# Substitutions in a helical minibinder against immunity protein Imm6

Target, Imm6 from Eubacteriales (possibly one domain of the protein): MEFINNITIRARVAFYLAVAQKAFEGLSENDQGYLQADEALKQCWNWLKGKNISGDELCEYLENERDTGLMVYSSFVQGDPVKEPIWITIITALMYTIWQAYQIENEKYLPESIEQVDEGTIDILIEYAKKCANYDEHWIKLLENYLLEKYRTTNMNEVGIAILKDEIMGIR

Starting design, a minibinder of 63 residues: MDPDEWMRELLITFIKKYLKRLEERMEELSSADGDDFSKNQEEYNETLEEYEYMKKLLEELEQ

The site on Imm6 is largely helical. It includes a nonpolar surface formed by M71, V72, F76, I88, I91, M95 and I124, with the acidic E63 and D67 toward one end and D123 and E127 toward the other. The binder lays its first helix along this surface, from P3 to R21, while its second helix meets the target around F76 and Q78.

All structures and binding effects described here come from computation, and none is an experimental observation. Each round makes one substitution in the best design so far and is judged against that design.

## Round 1: R21A

R21A is predicted to be severely damaging. In the starting design, R21 of the first helix lies against the target's D67 and forms a salt bridge with it. Alanine has neither the reach nor the charge to do this, which may account for the loss. The variant cannot be placed reliably on the target, so its contacts are unknown. R21 stays.

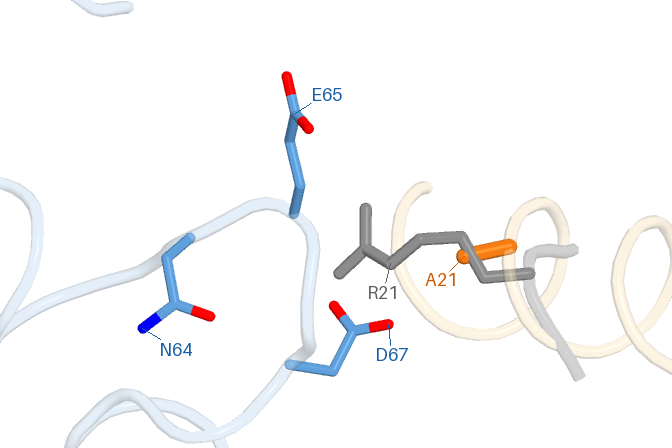
R21A beside target residues N64, E65 and D67, with the old side chain in gray, the new one in orange and the target's residues in blue. Each close-up shows one of several predicted models, with close polar atoms joined by dashes; the text counts only contacts that most of the models share.

## Round 2: R21H

The predicted effect of R21H is negative, though less severe than that of alanine. Again the modelled arrangement is too uncertain to read contacts from. Histidine is polar, but it is shorter than arginine and mostly uncharged at neutral pH, so it is probably a poor partner for the target's D67. The starting design remains the best so far.

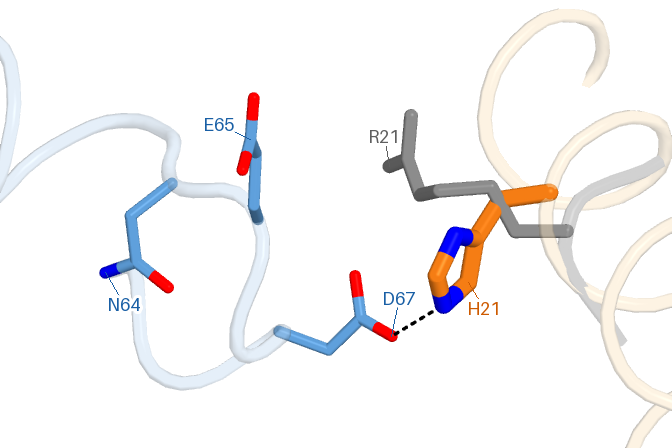
R21H with the target's N64, E65 and D67.

## Round 3: F14L

F14L is computed to be strongly unfavorable. The binder's F14 sits midway along the first helix and rests on the target's E63, M71 and V72. Leucine keeps the nonpolar character but gives up the broad, flat ring, and it plausibly cannot cover the same surface. No dependable bound structure emerges to check this against, and F14 is retained.

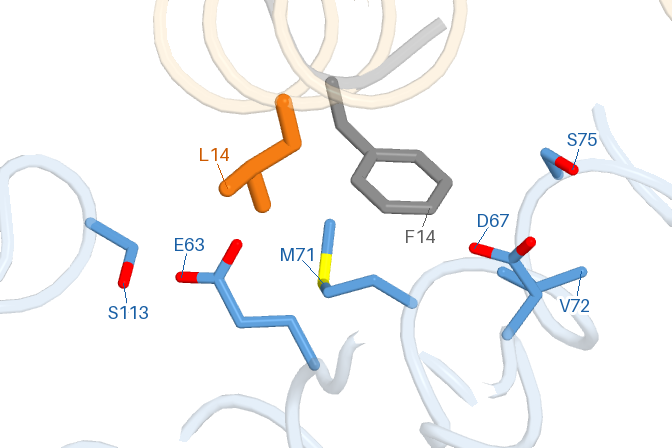
F14L among target residues E63, D67, M71, V72, S75 and S113.

## Round 4: P3R

P3R is predicted to be advantageous. At the start of the first helix, P3 touches the target's I124 and E127. Arginine keeps the contact with I124 and forms a salt bridge with the target's D123. Further away, the binder's M54 gains contact with the target's S75 and its L57 with F76, while its M7 loses contact with I91.

A positive side chain is chemically reasonable at this acidic edge, but with contacts shifting in both helices, the gain cannot be assigned to the salt bridge. P3R is carried forward.

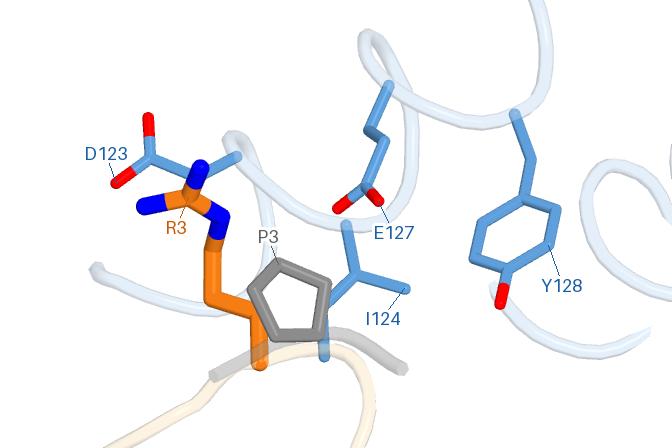
P3R near the target's D123, I124, E127 and Y128.

## Round 5: M54F

For M54F, the predicted effect is large and negative. M54, in the second helix, lies against the target's S75 and F76, and phenylalanine touches the same residues. Around it, the binder's I15 loses S75, L57 moves from the target's F76 to Q78, and R3 picks up E127.

One reading is that a rigid ring fits less easily than flexible methionine where both binder helices meet the target, and so disturbs its neighbors. M54 is kept.

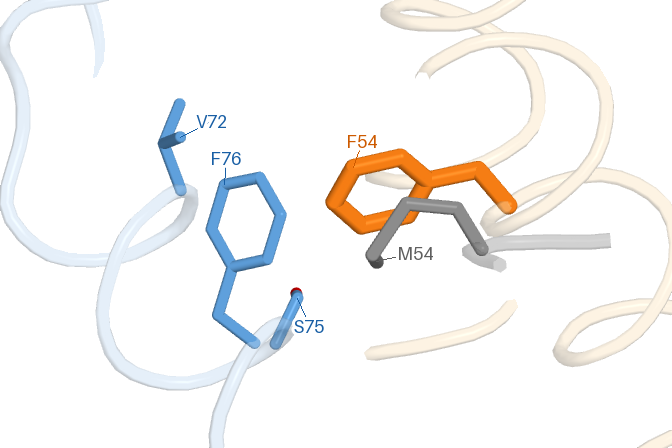
M54F with V72, S75 and F76 of the target.

## Round 6: Y53F

Y53F is computed to be unfavorable. Y53 of the second helix both leans on the target's F76 and makes a hydrogen bond to that residue's backbone. Phenylalanine preserves the ring contact, but without the hydroxyl the hydrogen bond disappears. The binder's M54 also loses touch with the target's S75.

Because the two side chains differ only by that hydroxyl, the hydrogen bond is the likeliest source of tyrosine's advantage. Y53 stays.

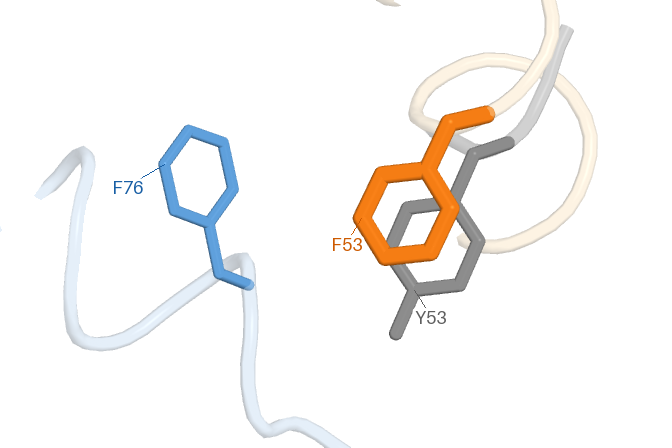
Y53F next to the target's F76.

## Round 7: L11F

The predicted effect of L11F is positive. L11, in the first helix, reaches only the target's Q78. Phenylalanine keeps that contact and extends to M71, S74, S75, I88 and I91, although the binder's M54 loses its contact with S75.

Leucine appears to leave a partly nonpolar hollow unfilled, and the larger ring can occupy it and bury more hydrophobic surface. The best design so far now carries P3R+L11F.

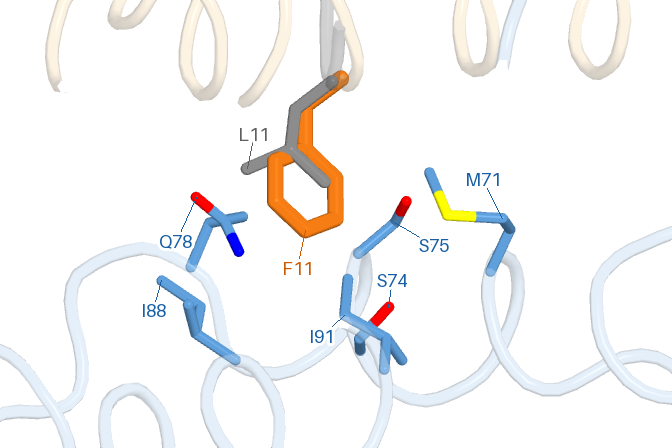
L11F among the target's M71, S74, S75, Q78, I88 and I91.

## Round 8: R21L

R21L is predicted to be highly damaging. The salt bridge and the close contact between the binder's R21 and the target's D67 are both lost, and leucine only grazes the target's N64 and E65. The binder's L57 also comes away from F76.

Nonpolar bulk has little to offer this polar, acidic loop. Taken with alanine and histidine, the result suggests that position 21 needs a long side chain with a dependable positive charge. Arginine is retained.

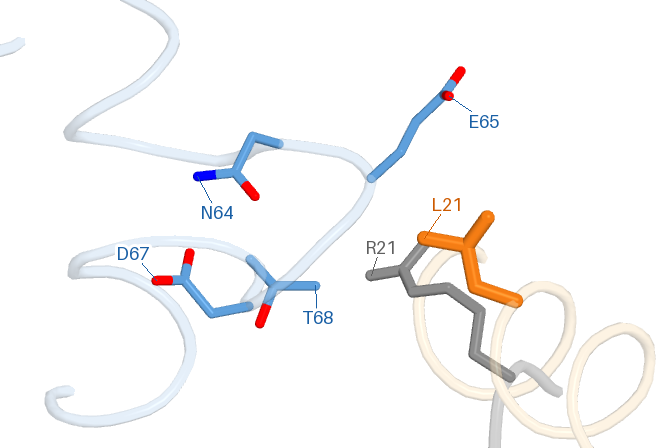
R21L beside target residues N64, E65, D67 and T68.

## Round 9: W6F

W6F is predicted to be tolerated, with no clear change either way. W6, early in the first helix, contacts the target's M95, Q116, V117 and I124. The smaller phenylalanine keeps all but V117, and the binder's L57 loses the target's F76.

A single aromatic ring seems sufficient to cover the nonpolar surface of M95 and I124. With no predicted gain, the design keeps W6.

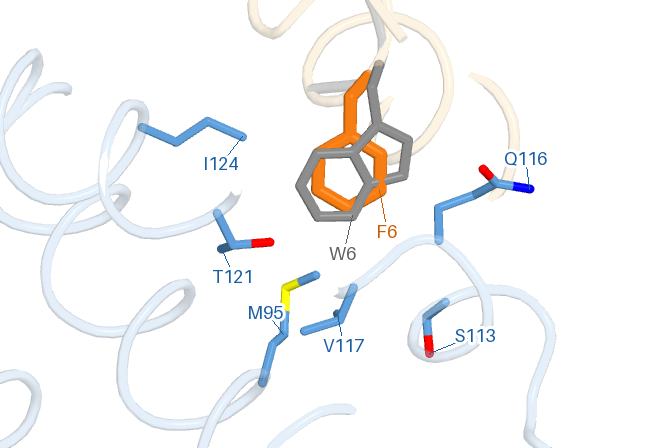
W6F with the target's M95, S113, Q116, V117, T121 and I124.

## Round 10: D4R

D4R is computed to be essentially neutral. The binder's D4 sits close to the target's E127, placing two negative charges together. Arginine instead lies against E127 and forms a salt bridge with it, and the neighboring R3 gains a hydrogen bond to the backbone of the target's G120.

These contacts look like an improvement, so they do not explain the flat result. Charges at the end of the helix may be well screened by water, making both repulsion and attraction weak. D4 stays.

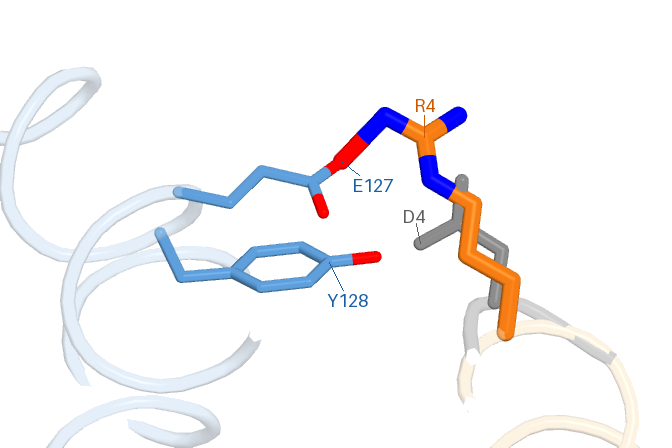
D4R near E127 and Y128 of the target.

## Round 11: F14M

F14M has a strongly negative predicted effect. As with leucine, the complex is too uncertain to show what replaces the contacts of the binder's F14 with the target's E63, M71 and V72.

Both a branched and a flexible nonpolar side chain have now fared badly here. This suggests that hydrophobicity alone is insufficient, and that the size and flat shape of the ring matter. F14 is kept.

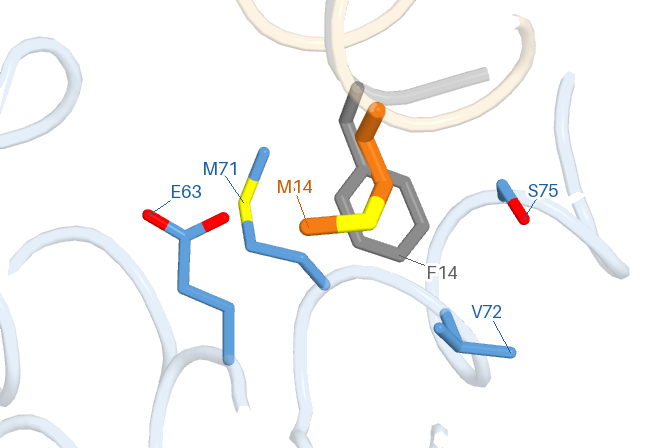
F14M with target residues E63, M71, V72 and S75.

## Round 12: R3P

R3P, which restores the original residue, is predicted to be tolerated and leaves the design about level. In the best design so far, R3 forms a salt bridge with the target's D118 and touches G120 and I124. Proline returns to I124 and E127. The binder's W6 gains hydrogen bonding with the target's Q116 and a contact with T121. Meanwhile, the binder's F11, I15 and R21 lose close contact with the target's I88, S75 and D67, respectively.

The advantage of arginine in round 4 does not reappear now that F11 is present. Its salt-bridge partner has also changed, which suggests a mobile side chain with no fixed anchoring role. R3 remains, since proline brings no predicted gain.

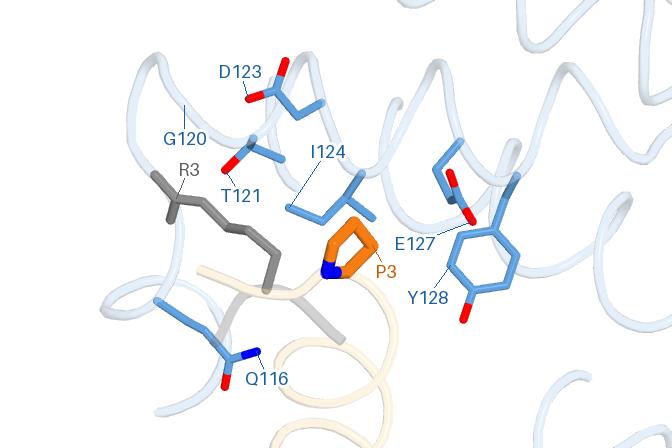
R3P among the target's Q116, G120, T121, D123, I124, E127 and Y128.

## Round 13: M7F

M7F is computed to be unfavorable. M7, in the first helix, rests on the target's I88 and I124. Phenylalanine keeps both and adds I91 and Y128, while the binder's L57 loses the target's F76.

The wider set of contacts does not explain the decline. Position 7 is one helical turn from the binder's F11, which also touches I88 and I91, so a second rigid ring may crowd a space that methionine can adapt to. M7 is retained.

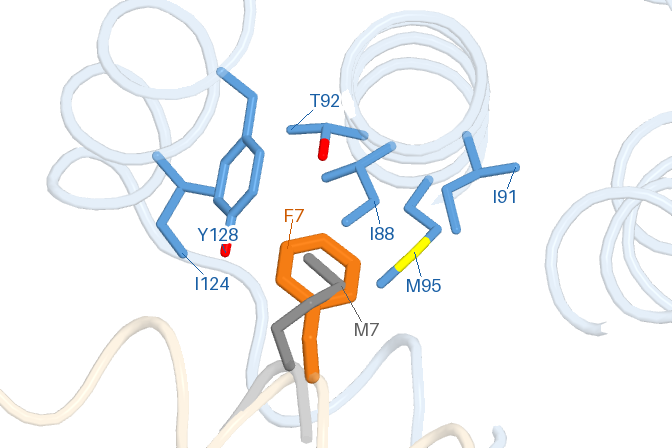
M7F with I88, I91, T92, M95, I124 and Y128 of the target.

## Round 14: E50F

E50F is predicted to be very damaging. E50, in the second helix, touches the target's F76, and phenylalanine does the same. The only other change is that the binder's F11 loses contact with the target's I88.

These contacts do not account for so large a drop. The position may be partly exposed and better suited to a flexible side chain with a polar tip than to a bulky ring. E50F is not carried forward.

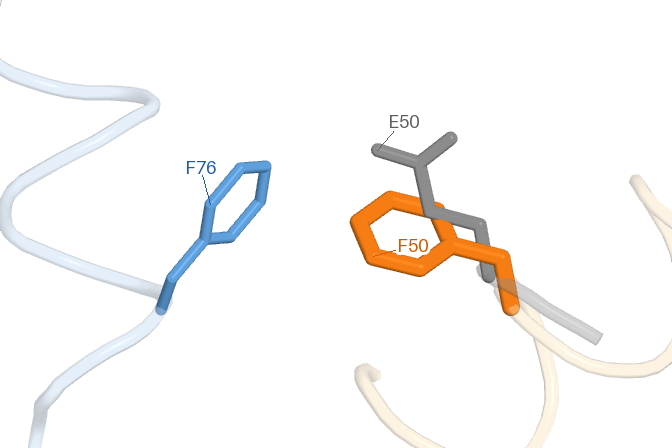
E50F beside the target's F76.

## Round 15: R3E

R3E makes little predicted difference. Glutamate loses the binder's salt bridge with the target's D118 and its contact with G120, and it brings a negative charge close to the target's D123. The contact with I124 persists.

Arginine, proline and glutamate all touch I124 and perform similarly once F11 is in place, so charge at position 3 appears to matter little. The best design so far keeps R3.

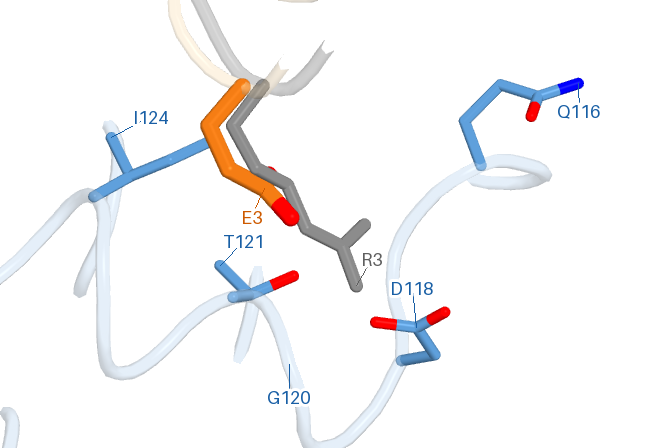
R3E near target residues Q116, D118, G120, T121 and I124.

## Round 16: E50K

E50K is computed to be favorable. Lysine lies against the target's F76, as glutamate does. Elsewhere, the binder's Y18 gains contact with the target's F76, R21 with E65, and M54 with S75. The binder's F11 loses I88, and its L57 loses F76.

Glutamate, phenylalanine and lysine all touch F76, so that contact alone cannot distinguish them. Lysine's flexible chain and positive tip may suit the aromatic ring and the generally acidic site, although it forms no salt bridge in the model. E50K is carried forward.

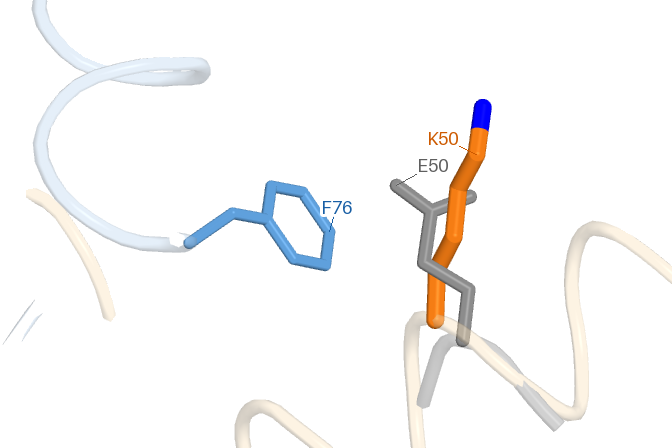
E50K next to F76 of the target.

## The final design

The best design overall carries P3R+L11F+E50K. It is predicted to be far better than the starting design, and its interface is modelled with confidence.

Final sequence: MDRDEWMRELFITFIKKYLKRLEERMEELSSADGDDFSKNQEEYNETLEKYEYMKKLLEELEQ

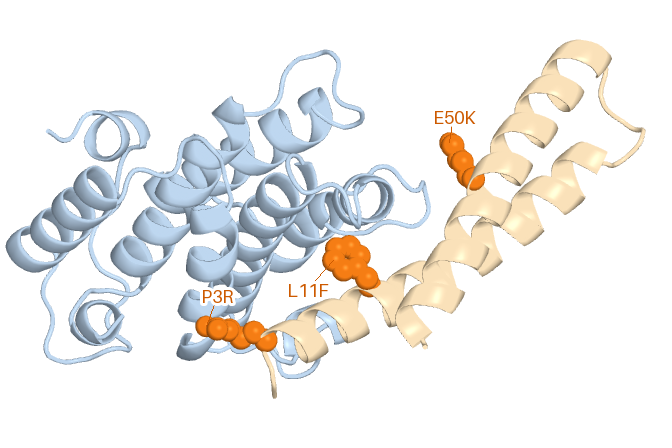
The whole final complex, with the target in pale blue, the binder in pale orange and the side chains that differ from the start as orange spheres.

## What the predictions favor against Imm6

The predictions favor a first helix with aromatic rings at its center. The binder's F14 covers the target's E63, M71 and V72, while F11 fits against M71, S74, S75, Q78 and I91. Leucine does worse at both positions, as does methionine at 14. At position 6, either tryptophan or phenylalanine can cover the target's M95 and I124. The binder's L10, I15 and Y18, and the salt bridge from its K17 to the target's E63, also contribute contacts but are untested.

Charge is predicted to matter most clearly at binder position 21, where arginine pairs with the target's D67 and alanine, histidine and leucine are all best avoided. Positions 3 and 4 are more forgiving, and a modelled salt bridge there brings no consistent benefit.

On the second helix, the favored residues gather around the target's F76: lysine at 50, tyrosine at 53 with its hydrogen bond to the target backbone, and methionine at 54. The predictions argue against removing that tyrosine's hydroxyl and against phenylalanine at binder positions 7, 50 and 54. Added bulk appears to help where there is unfilled space, as at position 11, while these other positions favor flexible side chains.